# Reading a Helical Interface: A Minibinder Against a YlbF Family Regulator

The target is a YlbF family regulator from an unclassified member of the Planctomycetota. The binder is a minibinder of 64 residues.

Target sequence: MEKVLKLAEKLGQEIRRHERYRLLREAEDKVLADPEAKQIQDDLEKQLQRIRKLEQEMKPIEVADKRELSRLQELAARNPGLKDLLRAQADYFEMMNKVNNTILMALAPSDEEKGDDQSAGVSSS

Starting binder sequence: SSEAKEEMDEFSDELDDFMEKTSDEEDKRLARIMKSMVKQFKNSDDAEEILTLLEIFFAILQKS

Predicted starting complex, target first:
Amino acid sequence: MEKVLKLAEKLGQEIRRHERYRLLREAEDKVLADPEAKQIQDDLEKQLQRIRKLEQEMKPIEVADKRELSRLQELAARNPGLKDLLRAQADYFEMMNKVNNTILMALAPSDEEKGDDQSAGVSSS
Amino acid sequence: SSEAKEEMDEFSDELDDFMEKTSDEEDKRLARIMKSMVKQFKNSDDAEEILTLLEIFFAILQKS
């Protein structure tokens, strides 16, 4: 157990030093420090949740609701901080996905085992 | 949670439709990343929160 945790700590330190993590943290901090960007993000979140609730309740989405969503989307698309956050988050997640896949590949059976076990149902729990 | 899982699956279908209609390779790359996030988080305790974040980013992507 302790060896596995030590390696996980080292991995975390390397991720923290990576430019994709740094750029994500910078983009997040820019949005937090920008009241306009933060307000747009918060308002868009609320409007999307409102529309989702109406759909779940099988209620009509009114013209005013669609107009407000469109207005907020336009504001968000023109906000450089929110656009930077989108890209930084996507880039960071892509790196983490590669990290996760690398770990999963290391857990996969060796070539010797893989040749024998074509029916391995991996139970992901 | 099962409601969030269904909504995540619906969102993934919207991303597929977007990727099929866009010709921009960066837009396709970003949409594929969002699909990967759906797959990874749809069964997590944070699924609803993650979906809201993804919807915000997709809204920005669609209007770009």

The structures described here are computer models, and whether a mutation strengthened binding, weakened it or left it unchanged was also decided by computation, not by experiment.

## The third helix against Leu44, Leu48 and Arg52

The first design carried two mutations, glutamate 7 to aspartate and glutamate 55 to isoleucine. In the starting binder, Glu7 on helix 1 packed against target Arg52 and formed a salt bridge with it. Glu55 on helix 3 paired with the same arginine and also lay against target Leu48. The double mutant was expected to be a weaker binder, so the starting design remained the incumbent. The model did not settle on a dependable arrangement, so no new contacts can be described. One plausible reason is that isoleucine, being nonpolar, cannot pair with an arginine.

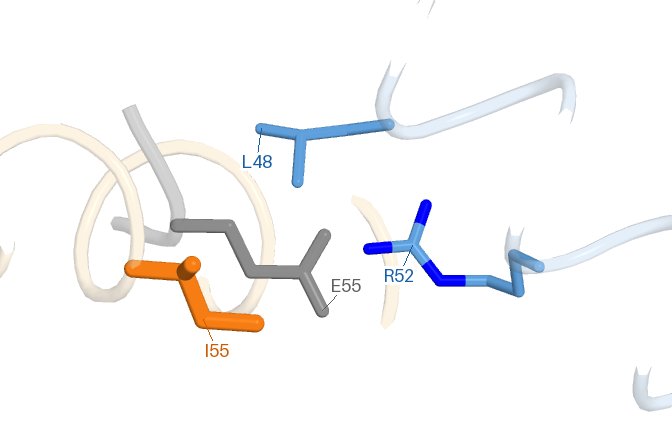
Close-up of glutamate 55 to isoleucine near target Leu48 and Arg52, with the old side chain in gray, the new one in orange and the target's residues in blue. Here and below, any dashes link polar atoms that lie close in one sampled model; a bond that most other predictions lack is treated as absent in the text.

The second design paired isoleucine 56 to methionine with isoleucine 60 to leucine, both on helix 3. Ile56 had packed against target Leu44, Glu45 and Leu48, and Ile60 against target Ala76, Leu82, Lys83 and Leu86. Predicted affinity was lower, and the incumbent stood. The new side chains could not be placed with confidence. All four residues are nonpolar, so a change in shape may matter here, but the contacts do not show how.

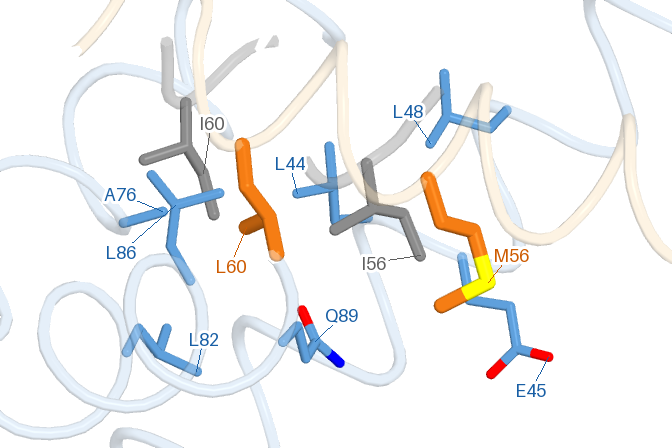
Close-up of isoleucine 60 to leucine and isoleucine 56 to methionine, with target Leu44, Glu45, Leu48, Ala76, Leu82, Leu86 and Gln89.

## The second helix near Leu86 and Phe93

Next came methionine 34 to leucine on helix 2 with leucine 61 to phenylalanine on helix 3. Both original side chains made only slight contact with target Leu86. By the model, this design was less likely to bind than the incumbent, which was kept. With no reliable pose for the mutant, the contacts leave the result unexplained. Phenylalanine is bulkier than leucine, and poor fit is one possibility.

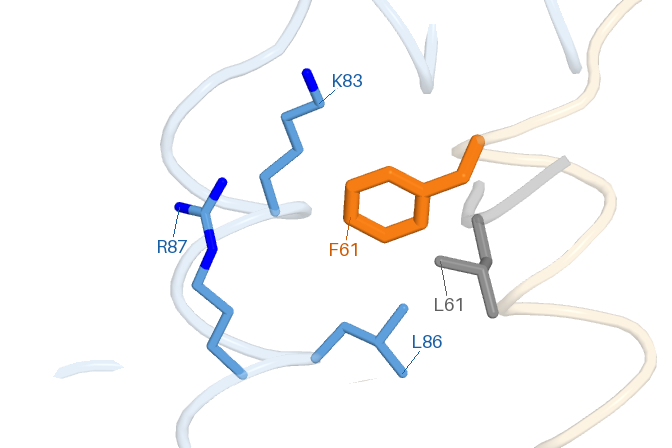
Close-up of leucine 61 to phenylalanine near target Lys83, Leu86 and Arg87.

The following design changed serine 36 to tyrosine and glutamine 40 to phenylalanine, both on helix 2. Ser36 sat at the edge of target Phe93 and Asn97, touching them lightly, while Gln40 packed against Phe93. The pair was predicted to be harmful, and neither mutation was carried forward. Again the model offered no trustworthy placement. Two large aromatic rings may have been too bulky for this surface, even with an aromatic residue close by.

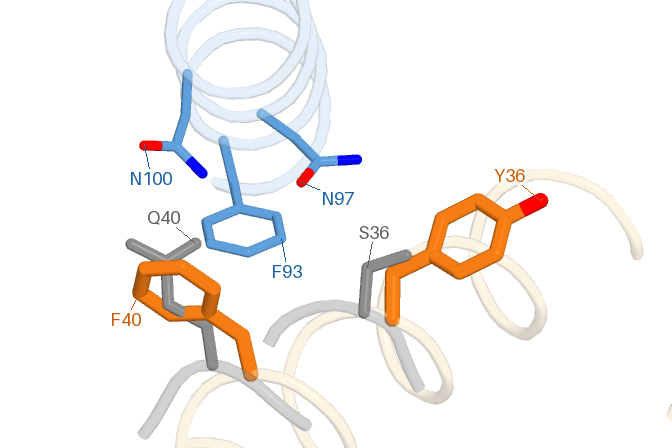
Close-up of glutamine 40 to phenylalanine and serine 36 to tyrosine, with target Phe93, Asn97 and Asn100.

## From the first helix to Arg87

Glutamate 3 to phenylalanine, on helix 1, was then combined with leucine 53 to lysine on helix 3. Glu3 had no lasting contact with the target, and Leu53 only brushed target Gln89. This design was expected to be a stronger binder, and it became the new incumbent with both mutations carried forward. Phe3 now packed against target Glu55 and Gln56, while Lys53 made no lasting contact. The large nonpolar surface of Phe3 probably helped, although the two mutations were never separated.

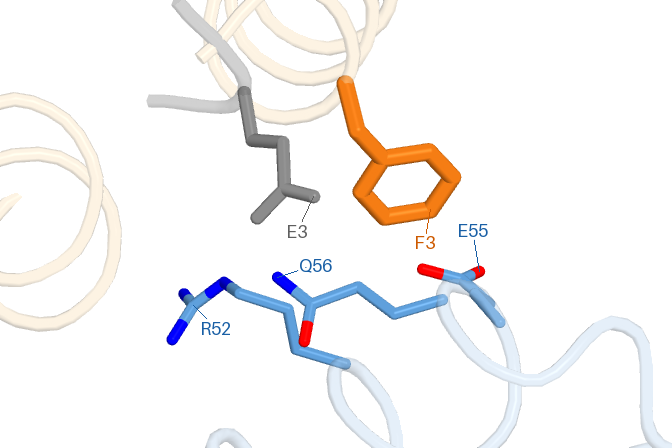
Close-up of glutamate 3 to phenylalanine near target Arg52, Glu55 and Gln56.

On that background, glutamate 26 to tryptophan on helix 2 was joined to threonine 52 to lysine on helix 3. Glu26 packed against target Arg87 and formed a salt bridge with it. Thr52 packed against target Glu45 and hydrogen-bonded to target Arg52. Predicted affinity was far lower, and the incumbent was retained. No dependable new pose emerged. The likely trouble was charge: tryptophan gives up the negative partner of Arg87, and lysine brings a positive charge toward Arg52.

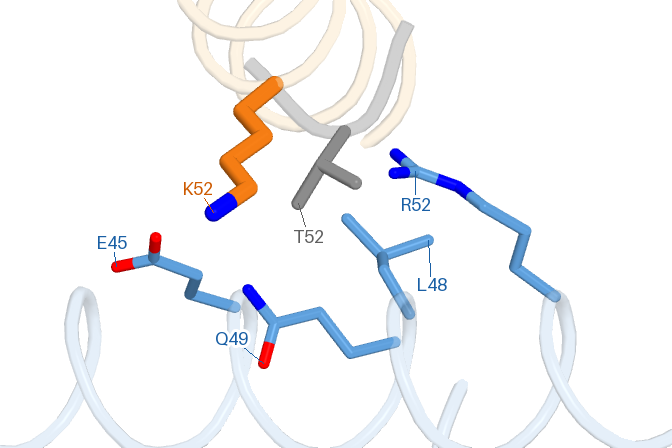
Close-up of threonine 52 to lysine near target Glu45, Leu48, Gln49 and Arg52.

Glutamate 48 to leucine and isoleucine 60 to lysine, both on helix 3, made up the next design. Glu48 packed against target Arg52 and hydrogen-bonded to target Gln56. Ile60 still occupied its nonpolar site among Ala76, Leu82, Lys83 and Leu86. The design was predicted to be a weaker binder than the incumbent, which held its place.

Here the whole binder shifted on the target. Leu48 packed against target Leu48 and Ile51, and Lys60 lay against Lys83 with its charge close to that of Arg87. Phe3 left Glu55 and Gln56 for target Ile61, backbone hydrogen bonds formed from binder Ser1 and Phe3 to Glu55, and Glu7 no longer packed against Arg52. A positive charge in a nonpolar site beside other positive charges is a reasonable suspect.

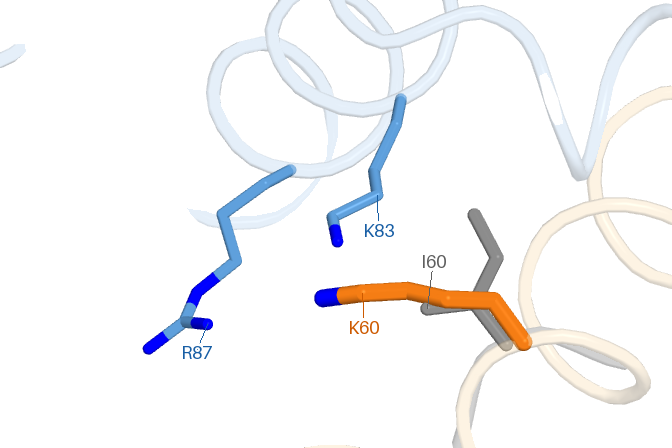
Close-up of isoleucine 60 to lysine near target Lys83 and Arg87, with the old binder laid onto the new pose.

Serine 36 to alanine, on helix 2, was tested with glutamate 55 to glutamine on helix 3. In the incumbent, Ser36 hydrogen-bonded to target Asn97, and Glu55 packed against Leu48 while forming a salt bridge with Arg52. The model rated the pair harmless, with binding about even, and the incumbent was left unchanged. Ala36 kept slight contact with Phe93 and Asn97. Gln55 stayed against Leu48 and exchanged the salt bridge for a hydrogen bond to Arg52, which may be why losing the charge cost so little.

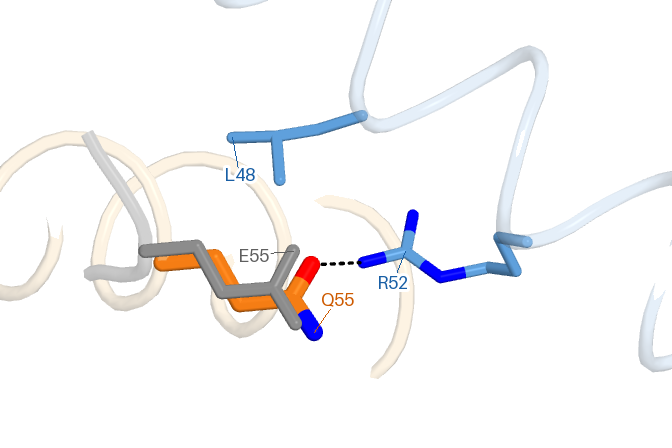
Close-up of glutamate 55 to glutamine near target Leu48 and Arg52.

## Charged edges and nonpolar middle of the second helix

The next design held arginine 29 to histidine on helix 2 and leucine 51 to glutamate on helix 3. Arg29 formed salt bridges with target Asp91 and Glu94, though it also lay near the like charge of Arg87. Leu51 made slight contact with target Arg52. By the model, the design was less likely to bind, and the incumbent stayed. The mutant's contacts could not be resolved. Histidine is shorter than arginine and often uncharged, so weaker pairing with the two acidic residues is a fair inference.

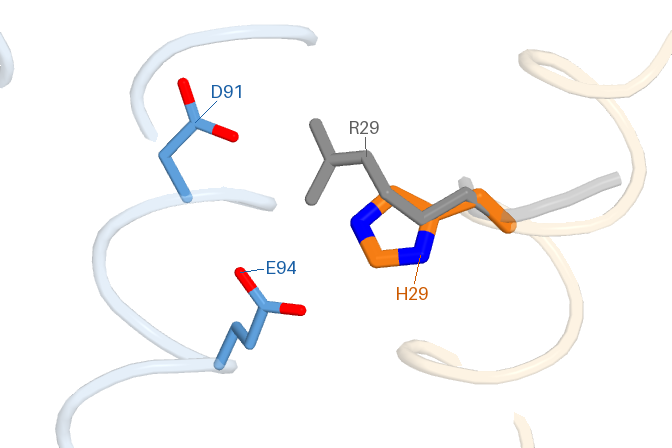
Close-up of arginine 29 to histidine near target Asp91 and Glu94.

Then came glutamate 7 to isoleucine on helix 1 and methionine 37 to isoleucine on helix 2. Glu7 paired with Arg52 but also sat close to the like charge of target Glu55. Met37 packed against Phe93. Predicted affinity fell, and the incumbent was kept. Ile7 made only slight contact with Arg52, whereas Ile37 still packed against Phe93, and binder Ile56 packed against target Leu48. The lost salt bridge is the visible change, but these contacts do not prove it was the cause.

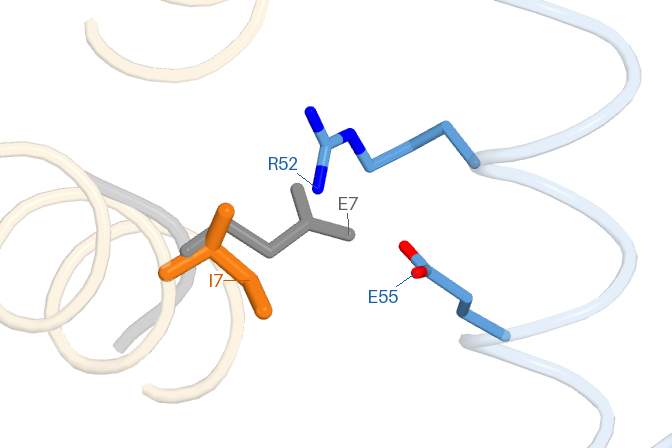
Close-up of glutamate 7 to isoleucine near target Arg52 and Glu55.

Position 7 was changed again, this time glutamate 7 to serine, together with leucine 30 to methionine on helix 2. Leu30 had made slight contact with target Ala90. The design was expected to bind about as well as the incumbent, which was not replaced. Ser7 had no lasting contact, while Met30 packed against Leu86 and Ala90. Elsewhere, Ala59 gained packing against Leu44 and Lys63 a hydrogen bond to target Ser70, but Glu48 lost packing against Arg52, and Ile60 against Leu82 and Lys83. The salt bridge from Glu7 was gone here too, without a clear penalty, so its loss alone is a doubtful explanation for the isoleucine result.

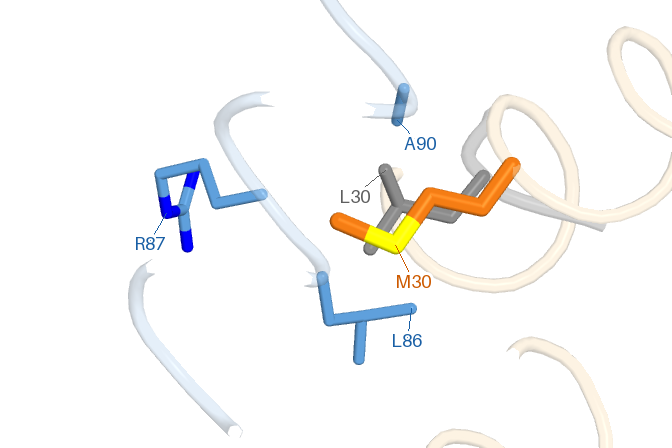
Close-up of leucine 30 to methionine near target Leu86, Arg87 and Ala90.

Glutamate 26 to arginine on helix 2 was combined with glutamate 48 to aspartate on helix 3. The original Glu26 paired with target Arg87, and Glu48 reached Arg52 and Gln56. The model predicted a much weaker binder, so the incumbent survived. No reliable pose was available. Arginine 26 would set a positive charge against Arg87, and repulsion is the likeliest reason, though the shorter aspartate may also have contributed.

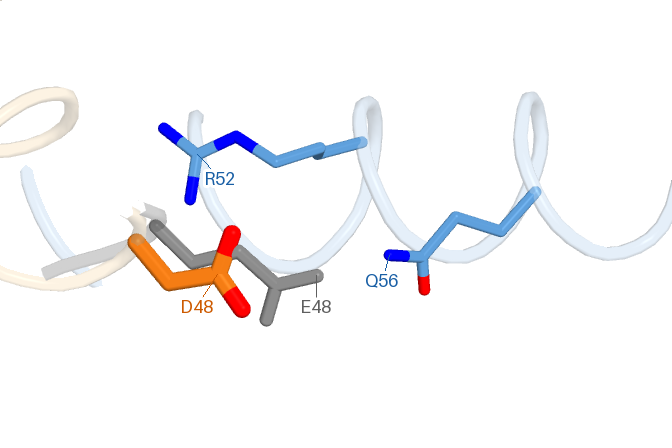
Close-up of glutamate 48 to aspartate near target Arg52 and Gln56.

Isoleucine 33 to glutamate, in the middle of helix 2, was paired with alanine 59 to asparagine on helix 3. Ile33 packed against target Ala90, Phe93 and Glu94, and Ala59 against target Gln73. The combination was predicted to be harmful, and the incumbent stood. Its new contacts remained unresolved. A negative charge placed among nonpolar residues and near Glu94 plausibly explains the loss.

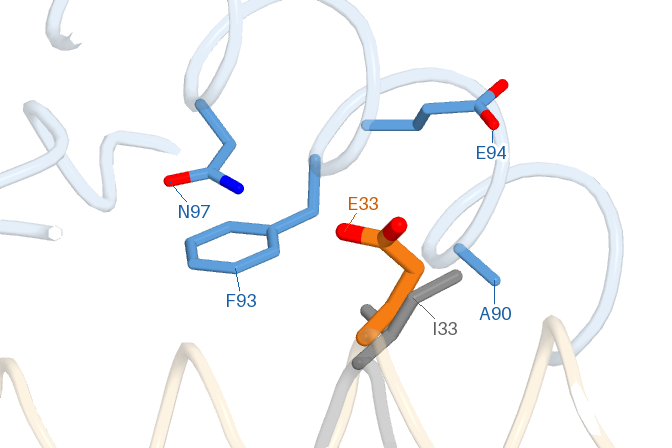
Close-up of isoleucine 33 to glutamate near target Ala90, Phe93, Glu94 and Asn97.

Methionine 37 to glycine on helix 2 and phenylalanine 57 to tyrosine on helix 3 followed. Met37 packed against Phe93, and Phe57 against target Leu85, Leu86 and Gln89. The design was expected to be a weaker binder, leaving the incumbent in place. Gly37 only grazed Asn97. Tyr57 kept Leu86 and Gln89 and added a hydrogen bond to Gln89, but lost Leu85.

Around them, Gln40 packed against Asn100, Leu54 against Phe93 and Ile56 against Leu48. Phe3 lost its packing against Glu55, Glu7 its packing against Arg52, and Ser36 its hydrogen bond to Asn97. Glycine has no side chain to cover Phe93, which may account for much of the drop.

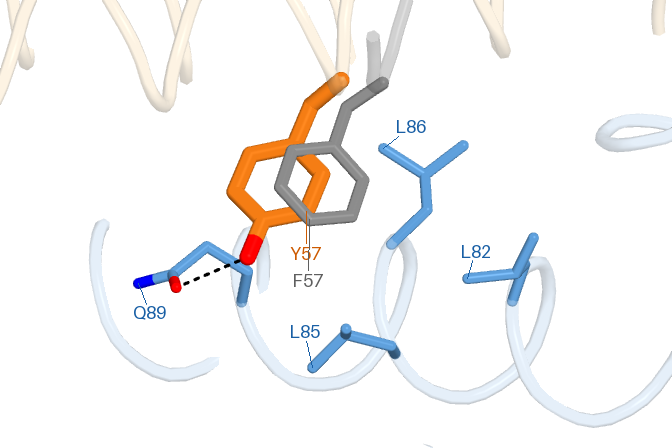
Close-up of phenylalanine 57 to tyrosine near target Leu82, Leu85, Leu86 and Gln89.

## The Glu55 corner and the third helix

Glutamate 55 to glutamine returned, now with alanine 59 to glycine, both on helix 3. In the incumbent, Glu55 paired with Arg52 and packed against Leu48, and Ala59 packed against Gln73. Predicted affinity was far higher, and this design became the new incumbent, carrying both mutations forward. Gln55 again packed against Leu48 and hydrogen-bonded to Arg52, while Gly59 made only slight contact with Gln73.

Ile56 gained packing against Leu48, and Lys63 a hydrogen bond to Ser70. Ile60 lost packing against Lys83, and Lys63 against Ala77. The contacts do not explain so large a gain. Glutamine 55 had been about even alongside alanine 36, so glycine 59 may matter, but it was not tested alone.

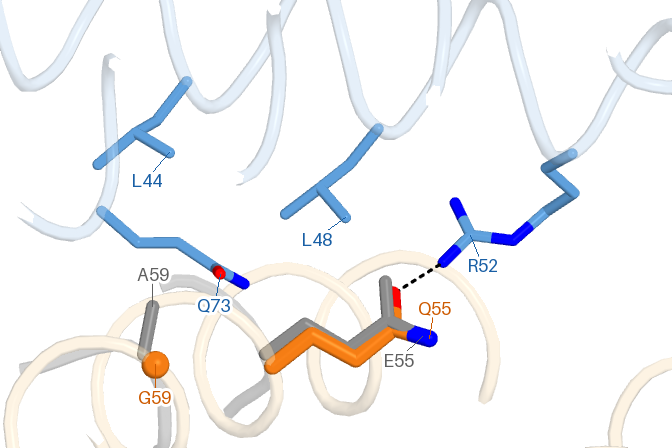
Close-up of glutamate 55 to glutamine and alanine 59 to glycine, with target Leu44, Leu48, Arg52 and Gln73.

Glutamate 7 to lysine on helix 1 was next joined to phenylalanine 57 to methionine on helix 3. Glu7 paired with Arg52 but lay near Glu55, and Phe57 packed against Leu85, Leu86 and Gln89. The design was predicted to be a stronger binder, and it took over as the incumbent with both mutations. Lys7 packed against Glu55 and formed a salt bridge with it, while Met57 packed against Leu86, Gln89 and Ala90. Phe3 and Leu51 both gained packing against Arg52, and Glu26 lost its packing against Arg87. Replacing a like charge near Glu55 with an opposite one is a likely contributor.

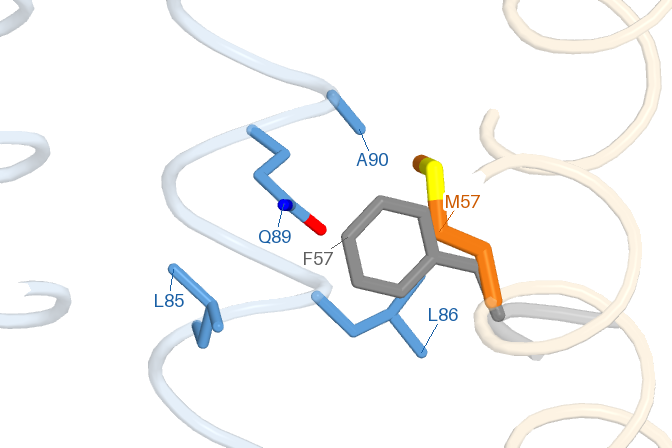
Close-up of phenylalanine 57 to methionine near target Leu85, Leu86, Gln89 and Ala90.

Serine 12 to alanine on helix 1 and serine 36 to glutamate on helix 2 were then added. Ser12 had no lasting contact with the target, and Ser36 touched Phe93 and Asn97 lightly. The model saw no real difference in binding, and the incumbent remained. Ala12 was still without a lasting contact, and Glu36 touched the same two residues just as lightly. With so little changed at the interface, a neutral forecast is unsurprising.

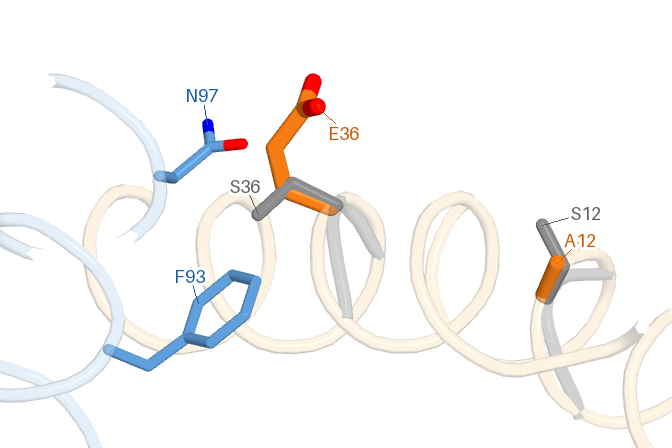
Close-up of serine 36 to glutamate and serine 12 to alanine, with target Phe93 and Asn97.

Another design changed lysine 7 to tyrosine on helix 1 and phenylalanine 41 to isoleucine on helix 2. Lys7 held its salt bridge with Glu55, and Phe41 packed against Phe93. This combination was far less likely to bind, by the model, and the incumbent was retained. Tyr7 still packed against Glu55 but without the salt bridge, and Ile41 had no lasting contact. Losing both the charge pair and an aromatic partner for Phe93 fits the large drop, though their shares cannot be divided.

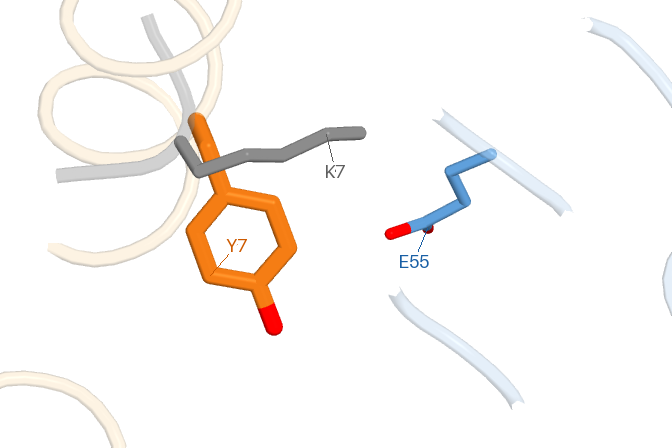
Close-up of lysine 7 to tyrosine near target Glu55.

Lysine 7 to asparagine was finally tried with leucine 51 to alanine on helix 3. Lys7 paired with Glu55, and Leu51 packed against Arg52. The design was predicted to be much weaker, so the incumbent was kept. Asn7 touched Glu55 only lightly, and Ala51 did the same with Arg52. Phe3 also lost its packing against Arg52, and Thr52 its packing against Glu45. An uncharged residue at 7 and a smaller one at 51 probably both loosened this corner.

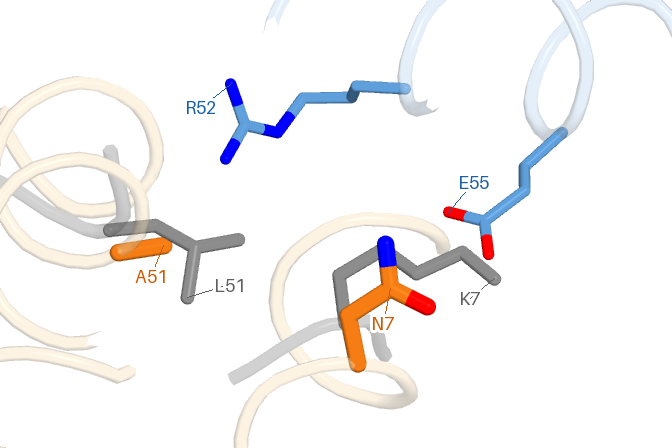
Close-up of lysine 7 to asparagine and leucine 51 to alanine, with target Arg52 and Glu55.

## The assembled interface

The best design overall was the one that introduced lysine 7 and methionine 57. It also carried phenylalanine 3, lysine 53, glutamine 55 and glycine 59, and its predicted affinity was far higher than that of the starting binder.

Final binder sequence: SSFAKEKMDEFSDELDDFMEKTSDEEDKRLARIMKSMVKQFKNSDDAEEILTKLQIMFGILQKS

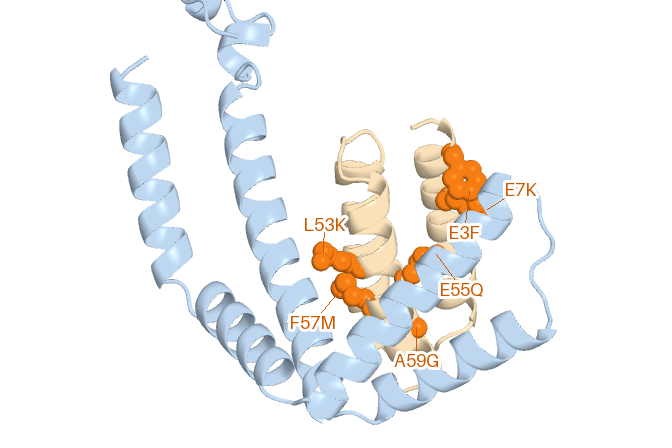
The whole final complex, with the target in pale blue, the binder in pale orange and the side chains that differ from the start shown as orange spheres.

## What this target wants from a binder

The predictions favor a nonpolar core flanked by matched charges. On helix 2, Ile33, Met37 and Phe41 cover the target around Phe93. Charge at 33, glycine at 37 and isoleucine at 41 each appeared in a weaker predicted design. On helix 3, Ile56 and Ile60 fill nonpolar sites, and lysine at 60 looked unfavorable. Even nonpolar swaps at these two positions came with a loss, so their shape deserves care. Met57 appeared in the best design, but its own effect is unknown.

At the edges, the predictions favor a negative residue at 26 facing target Arg87, and arginine at 29 facing Asp91 and Glu94. Near target Arg52, glutamine at 55 can replace glutamate while keeping a polar link, whereas isoleucine there accompanied a loss. Lysine at 7 suits target Glu55, and phenylalanine at 3 adds nonpolar cover beside it. Once Lys7 was in place, designs that removed its charge fared much worse, though each carried a second mutation.

Position 36 tolerated alanine and glutamate, but tyrosine there came with a loss. Glycine at 59 accompanied the largest gain, for reasons the contacts do not reveal. The choices to avoid are positive charges facing Arg87 or Arg52, charges buried in the nonpolar core, and the loss of side chains that cover Phe93. Because mutations were tested in pairs, these remain modelled preferences, best checked one position at a time.